How does a small protein hold on to the edge and face of a β-sheet? An exposed strand offers backbone groups that need hydrogen-bond partners, while the face beside it mixes greasy side chains with polar ones, and a binder has to suit both at once. That was the problem posed by our target, an HPr domain-containing protein from Actinomycetes. The structures and effects that follow came from a structural model, so they are plausible predictions that no experiment has checked.

The target sequence was: MAQTPAIHVGSDTRAKSQADARRDAEFAIRETGLAVTFTSDPHIGGAGDLDGSGVAVLVTCLPQGSRTFIEVVGASDNSAAAEQARNRIRTITMGPPS

The starting minibinder, of 92 residues, was: PAWERALERLASFDPNEPPTQEQAVEVLRDFVEDEGLRGVTVEEGPPNTLTIRFASREAMRRLAEGLLEAFLPEREDSTLVRLAQLALAFLA

Co-folded model of the target and the binder:
Amino acid sequence: MAQTPAIHVGSDTRAKSQADARRDAEFAIRETGLAVTFTSDPHIGGAGDLDGSGVAVLVTCLPQGSRTFIEVVGASDNSAAAEQARNRIRTITMGPPS
Amino acid sequence: PAWERALERLASFDPNEPPTQEQAVEVLRDFVEDEGLRGVTVEEGPPNTLTIRFASREAMRRLAEGLLEAFLPEREDSTLVRLAQLALAFLA
């Protein structure tokens, strides 16, 4: 099986505090079936298996006044898995309205 | 060297105004080119996304190690350093 290693990045800003964004990021990582592997300010890291492929993820939350910039990174030997992890964590961390 | 220029570009950004998609892609492409990293392609995606594709796990490792060497001493908490740490942890 040919591997397609890739890193997928996606970002946006939301009307929520850094603390809320970080809490949502931890929840998003766990809801995606991954474990939170490290936390630091402003980063939260995770890793695990997504549909048979190992993935690692990083969420960065930078405060911008009443808003927070949120950047999600997924990495894997399987590009589709990295993209899926990035997309799920991005969606969960950033929506619903805050 | 290229990593010094990339570091200077990152250091000039307001922490409250992170690099745009175009700026991030430019910095990464410049770094890849200047460090002679083969098998690494930086792509712009839809707005606010980017993708780095690798021809092999070794290419991913080389990018990650290059980023750590270039930025870790001075920008421990930068996104690029954490990206590199993420990649190396995954590959381990």
């Amino acid at each position: 099986m040919a591997q397609t290693p890739a890193i997928h990045v996606g970002s946006d800003t939301r009307a929520k505090s850094q603390a809320d964004a970080r809490r949502d990021a931890e929840f998003a990582i766990r809801e995606t079936g991954l474990a939170v592997t490290f936390t630091s300010d402003p980063h939260i890291g995770g890793a695990g298996d997504l549909d048979g492929s190992g993935v690692a993820v990083l969420v960065t939350c930078l405060p911008q006044g009443s808003r927070t910039f949120i950047e999600v990174v997924g990495a894997s030997d399987n590009s589709a898995a990295a993209e899926q992890a990035r997309n799920r964590i991005r969606t969960i961390t950033m929506g619903p309205p805050s | 060297p290229a990593w010094e220029r990339a570091l200077e570009r990152l250091a000039s950004f307001d922490p409250n105004e992170p690099p745009t998609q175009e700026q991030a892609v430019e910095v990464l492409r410049d770094f890849v080119e200047d460090e002679g990293l083969r098998g690494v392609t930086v792509e712009e995606g839809p707005p606010n996304t980017l993708t780095i594709r690798f021809a092999s796990r070794e290419a991913m490792r080389r990018l990650a190690e290059g980023l750590l060497e270039a930025f870790l001493p001075e920008r421990e908490d930068s996104t690029l350093v954490r990206l590199a740490q993420l990649a190396l942890a995954f590959l381990a």

The binder's second strand and the loop before it paired with the target's backbone from Pro5 to Ser11. Its fourth helix lay across the sheet, with the third helix and several loops at the rim. Each mutant was made from the best design so far, the incumbent, and compared with it. Residues belong to the binder unless I assign them to the target.

The first mutant combined Asn16 to Glu with Met60 to Trp, and was expected to hurt. Loop residue 16 kept its backbone hydrogen bond to target Gln64. In the third helix, methionine had rested against target Pro5 and Ala6; tryptophan left Ala6 and spread to target Ile7, Ala75, Ser76 and Asp77. The indole may have crowded this corner, although neither mutation was tested alone.

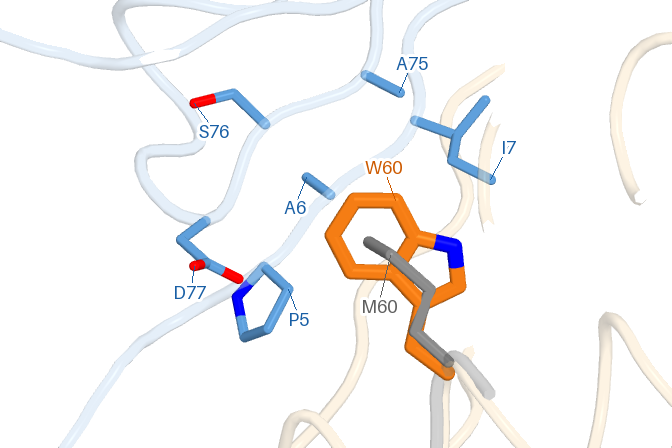
Met60 to Trp near target Pro5, Ile7 and Asp77, with the old side chain gray, the new one orange and target residues blue. Here and below, any dashes link polar atoms that lie close in one sampled model; a bond that most other predictions lack is treated as absent in the text.

Changing Asn16 to His was expected to make little difference. The backbone bond to target Gln64 gave way to a glancing contact, which suggested that little depended on it.

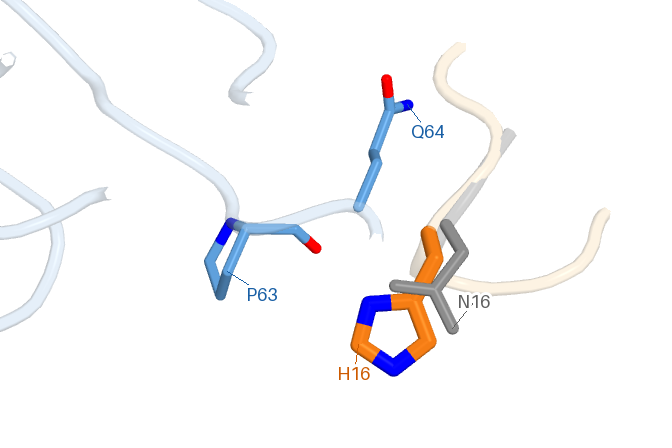
Asn16 to His beside target Pro63 and Gln64.

Leu86 to Val, in the fourth helix, was expected to help. Valine kept leucine's contacts with target Ala56, Val57 and Leu58, and added target Val73. Along the helix, Thr79 gained a hydrogen bond to target Glu71 and Arg82 reached target Thr60, though some contacts went, including a backbone bond to target His43. A shorter side chain probably let the helix settle better against the sheet. This mutant became the incumbent.

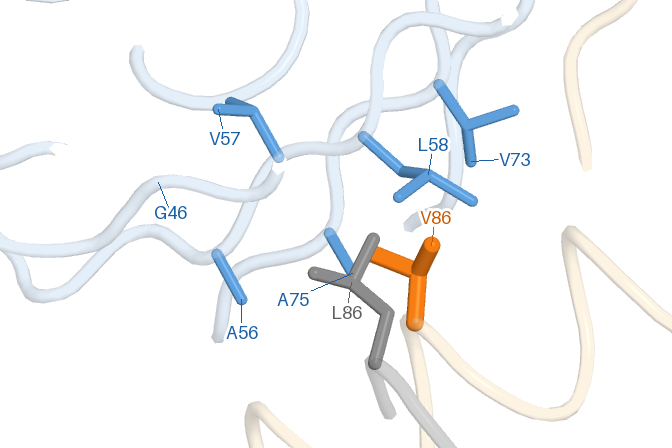
Leu86 to Val among target Ala56, Val57, Leu58 and Val73.

With Pro47 to Asp, in the loop before the pairing strand, no real change was expected. Proline had only grazed target Arg90, whereas aspartate made a backbone hydrogen bond to it. Such a bond may gain little when water can serve equally well.

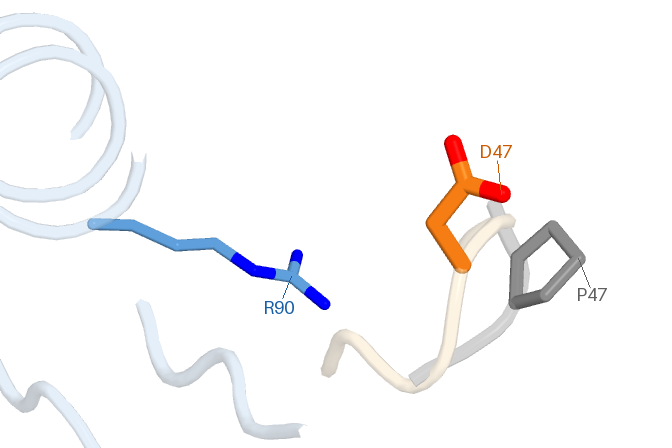
Pro47 to Asp beside target Arg90.

Next came Pro19 to Leu with Leu83 to Ile, a pair expected to help. Loop residue 19, previously without a steady partner, now brushed target Phe69. In the fourth helix, residue 83 extended its contact from target Ile7 to Val9 as well. Glu17 also gained a hydrogen bond to target Gln64, Pro18 met target Leu62, and Gln21 met target Val9. Isoleucine's branching may have suited the greasy strand, or losing proline may have freed the loop; the credit could not be divided. Both mutations were carried forward alongside Val86.

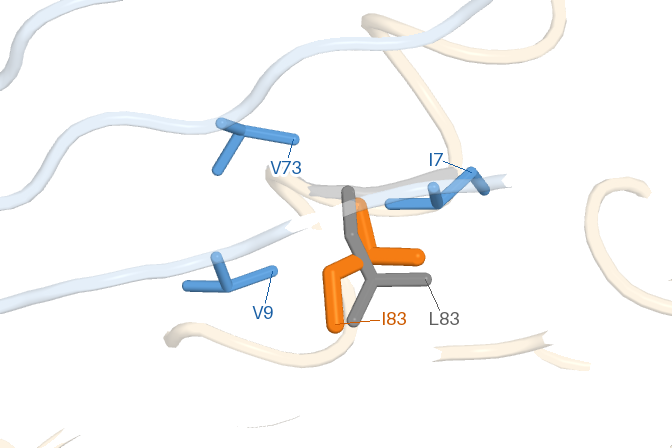
Leu83 to Ile with target Ile7, Val9 and Val73.

In the pairing strand, Ile52 to Tyr was expected to hurt. The backbone bond to target Ile7 survived, and the ring added contacts with target Ile7 and Val9. However, Leu50 lost target Val9, Gln21 lost its packing against target Ser11, and Glu17 lost its bond to target Gln64. The ring seemed to make room at its neighbours' expense, and isoleucine stayed.

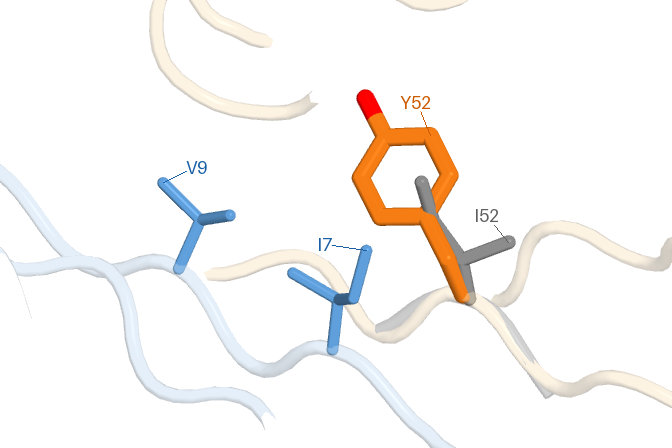
Ile52 to Tyr against target Ile7 and Val9.

Glu17 to Lys with Gln21 to Ile was expected neither to help nor to hurt. The loop lysine gave up the bond to target Gln64. In the second helix, isoleucine lay against target Gly10 and Ser11 but could not reproduce glutamine's hydrogen bond to that serine. These polar links looked dispensable, or were offset by new packing.

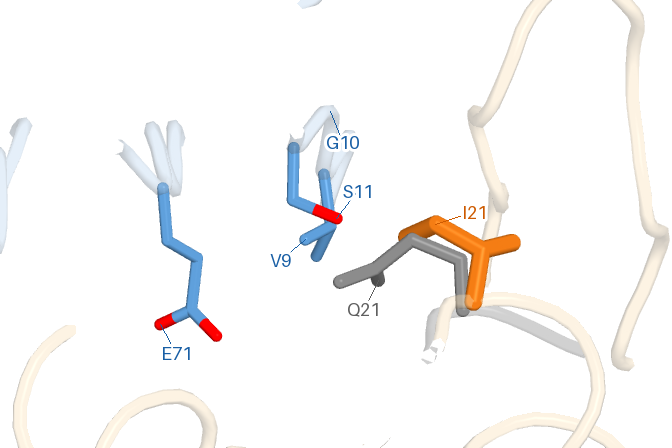
Gln21 to Ile near target Val9, Gly10 and Ser11.

For Pro47 to Gly, the expectation was a tie with the incumbent. Like aspartate, glycine turned a faint contact with target Arg90 into a backbone hydrogen bond, so that bond needed no side chain and again brought no evident benefit.

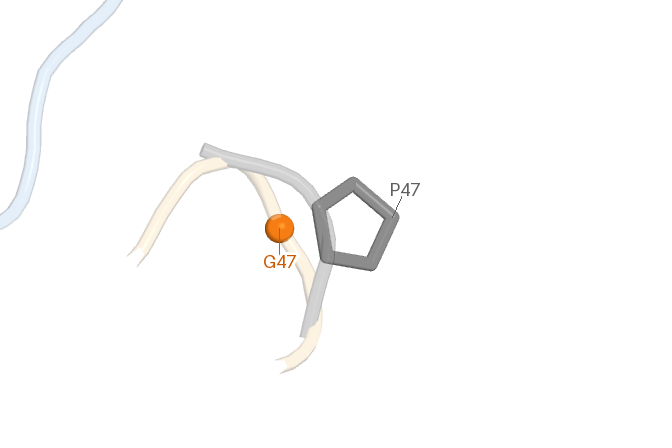
Pro47 to Gly, with no target residue near enough to be drawn.

Arg57 to Lys, in the third helix, was expected to leave things much as they were. Lysine stayed against target Asp77 and also touched target Pro5, but arginine's salt bridge to the aspartate disappeared. That charge pair apparently contributed little.

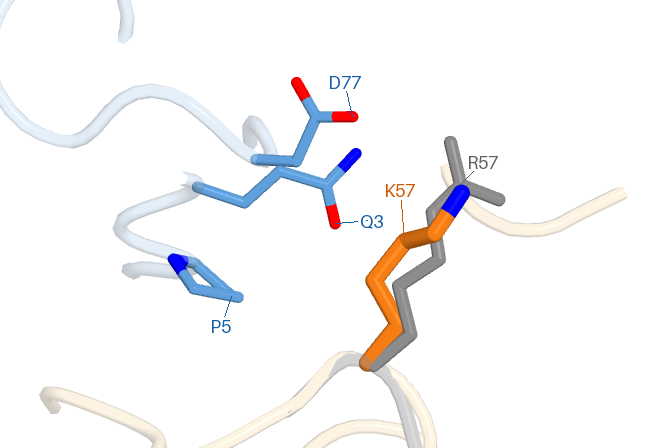
Arg57 to Lys near target Gln3, Pro5 and Asp77.

Another mutant joined Asn48 to Gln with Thr51 to Tyr, with no net effect expected. Loop residue 48 kept its backbone pairing with target Ser11. On the strand, tyrosine still leaned on target His8 but lacked threonine's hydrogen bond to it, and Arg53 lost its bond to target Ser79. The backbone pairing may have mattered more than these side-chain bonds.

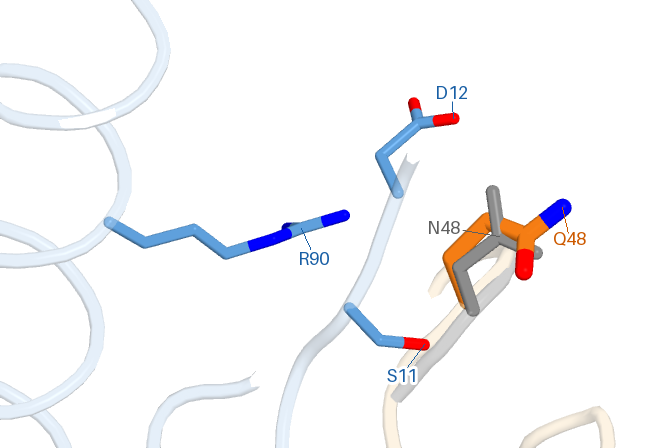
Asn48 to Gln near target Ser11, Asp12 and Arg90.

Leu50 to Tyr was expected to be neutral. Both residues paired with the backbone of target Val9 and nestled against it. Thr49 gained contact with target Gly10, while Glu17, Pro18 and Gln21 each lost an interaction. The contacts did not clearly explain why the strand tolerated tyrosine here better than at position 52.

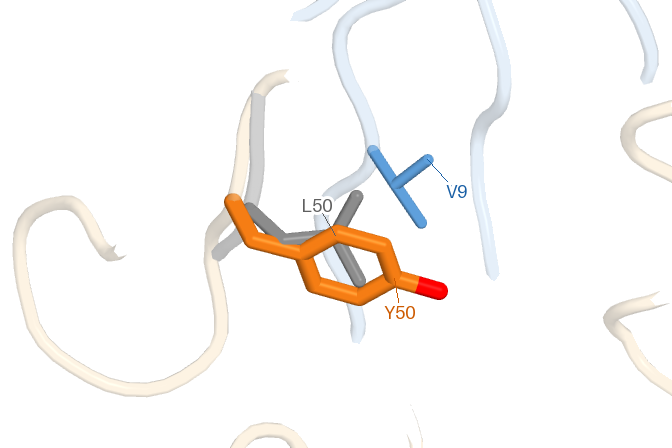
Leu50 to Tyr beside target Val9.

Little change was expected from Asn48 to Asp together with Leu50 to Glu. The backbone bonds to target Ser11 and Val9 held, and glutamate still lay against the valine, presumably through its methylene groups. Asp48 came near the like charge of target Asp12 with no apparent net penalty.

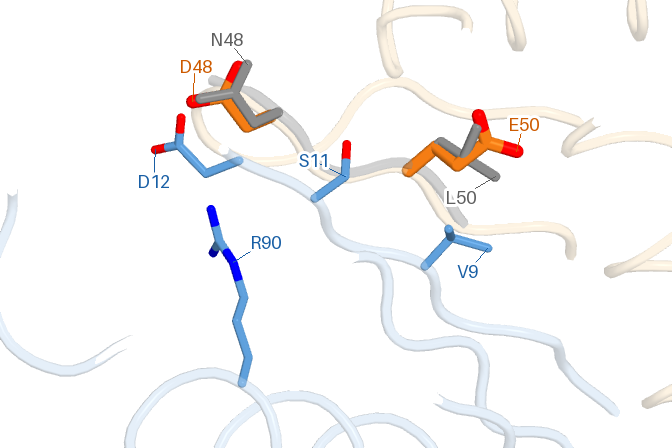
Asn48 to Asp and Leu50 to Glu near target Val9, Ser11 and Asp12.

Back in the fourth helix, Arg82 to His was expected to match the incumbent. Histidine kept the contacts with target His43, Leu58 and Thr60, and replaced the salt bridge to target Glu71 with packing and a hydrogen bond. One polar partner seemed able to stand in for another.

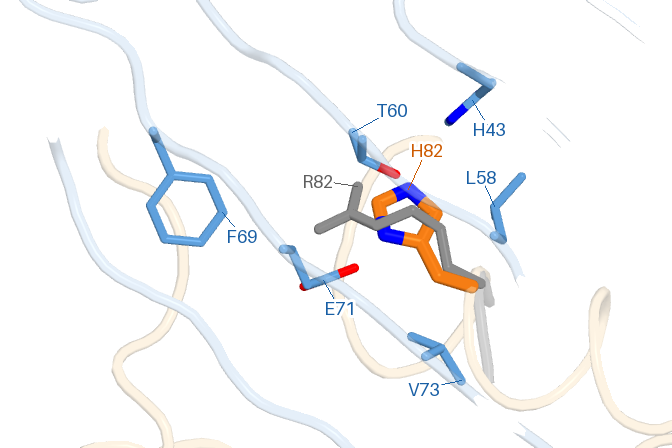
Arg82 to His among target His43, Leu58, Thr60 and Glu71.

Arg57 to Ala came with Phe90 to Tyr, and the expected result was a draw. Alanine abandoned the salt bridge to target Asp77. Near the end of the fourth helix, tyrosine covered the same target patch as phenylalanine, Gly54, Val55 and Ala75 through Asp77, and added hydrogen bonding to that aspartate's side chain and backbone. Gain and loss may have cancelled, or both may have been small.

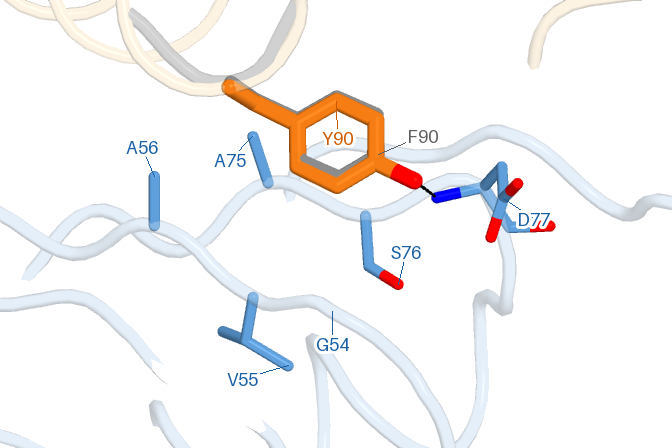
Phe90 to Tyr near target Gly54, Val55, Ala75 and Asp77.

Neither help nor harm was expected from the loop mutations Pro47 to Gln and Ser56 to Asp. Glutamine made the familiar backbone bond to target Arg90, while residue 56 remained at the fringe of target Pro5. Extra hydrogen bonding from Asn48 to target Ser11 did not shift the balance.

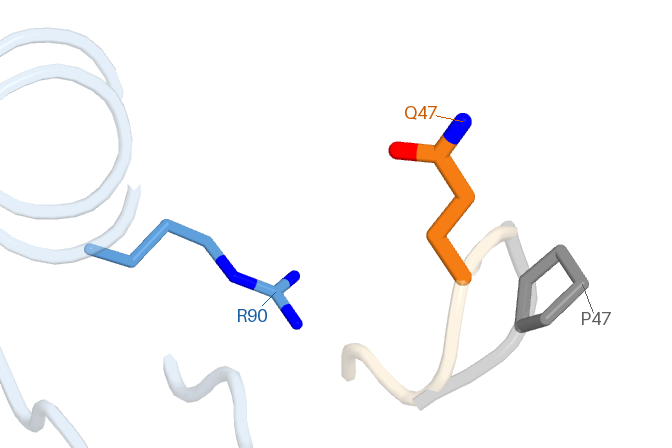
Pro47 to Gln beside target Arg90.

Asp77 to Asn with Phe90 to Leu, both on the binder, was expected to change little. Loop residue 77 lost its hydrogen bond to target His43. Leucine held target Val55, Ala75 and Ser76 but fell short of target Gly54 and Asp77, suggesting that these outer contacts were optional.

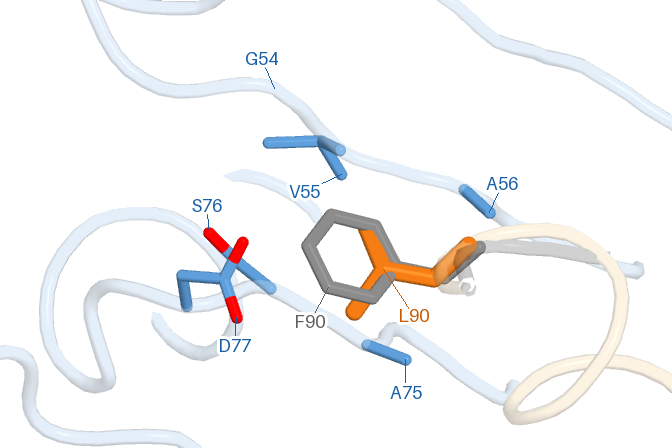
Phe90 to Leu near target Val55, Ala75 and Ser76.

Phe54 to Leu with Phe90 to Ala was expected to come out about even. On the strand, leucine preserved the backbone bond to target Pro5 and the contacts with target Pro5, Ala6 and Ile7. Alanine retained only target Ala75. New contacts elsewhere, including Ile52 with target Ile7 and Val86 with target Gly74, may have compensated.

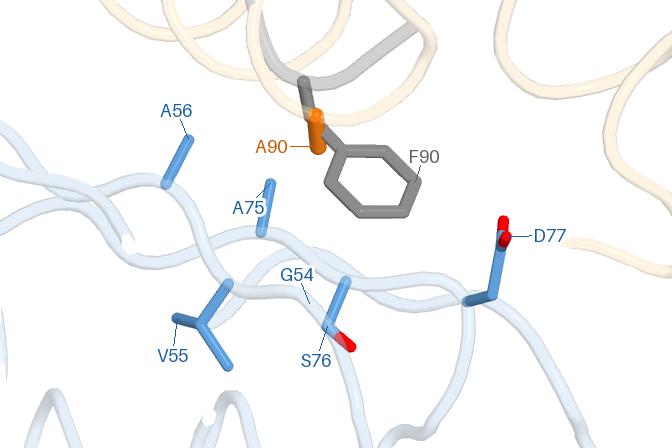
Phe90 to Ala near target Val55, Ala75 and Asp77.

On its own, Phe90 to Leu was expected to have no appreciable effect. Target Gly54 and Asp77 again dropped out of reach, direct support for the idea that the aromatic ring was not required.

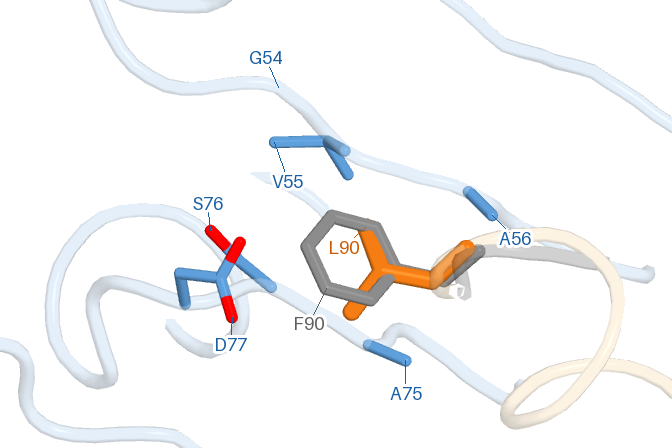
Phe90 to Leu with target Gly54, Val55, Ser76 and Asp77.

Gln21 to Ile with Val86 to Ala was expected to perform much like the incumbent. Isoleucine lost the bond to target Ser11 and only skimmed that strand, while alanine kept target Val73 but released target Ala56, Val57 and Leu58. This hinted that valine's earlier benefit owed more to shedding leucine's bulk than to adding contacts, though the paired mutation left that uncertain.

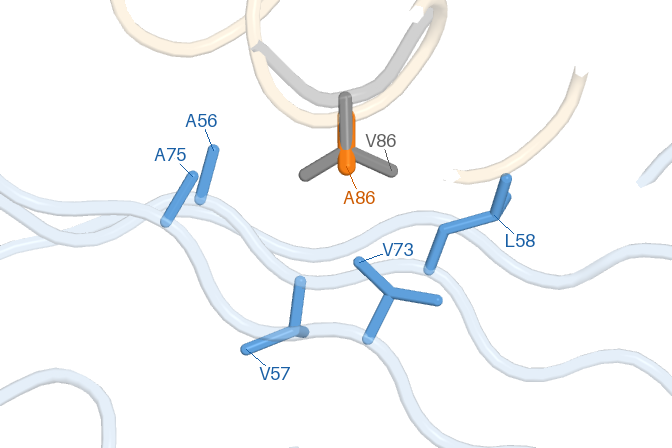
Val86 to Ala near target Ala56, Leu58 and Val73.

The best design therefore carried Pro19 to Leu, Leu83 to Ile and Leu86 to Val. Together they were expected to help greatly relative to the start, and the interface was predicted with confidence.

Its sequence was: PAWERALERLASFDPNEPLTQEQAVEVLRDFVEDEGLRGVTVEEGPPNTLTIRFASREAMRRLAEGLLEAFLPEREDSTLVRIAQVALAFLA

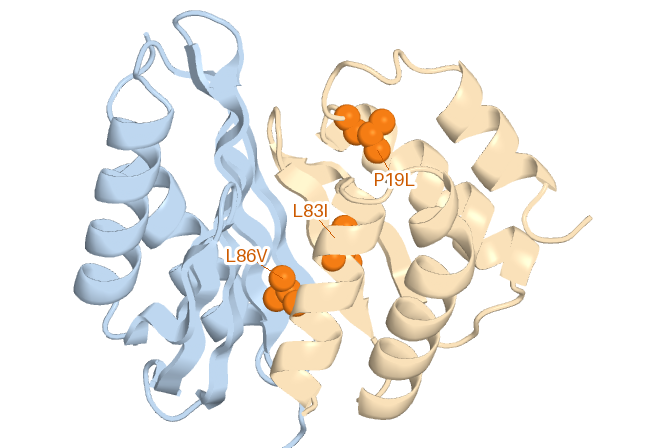
The whole final complex, with the target pale blue, the binder pale orange and side chains that differ from the start as orange spheres.

So what did this target want? The predictions favored a binder whose backbone at positions 48, 50, 52 and 54 paired with target Ser11, Val9, Ile7 and Pro5, with a helix presenting compact hydrophobic side chains to the sheet. That meant a small residue such as valine at 86, facing target Val73, and isoleucine at 83 over target Ile7 and Val9, in company with leucine at 19. Position 54 accepted phenylalanine or leucine, and 82 accepted arginine or histidine as a partner for target Glu71. Positions 47, 48, 50, 57 and 90 were permissive, and extra hydrogen bonds at the rim generally bought little. What the predictions discouraged was misplaced bulk: leucine at 86, tyrosine at 52 and, less certainly, tryptophan at 60.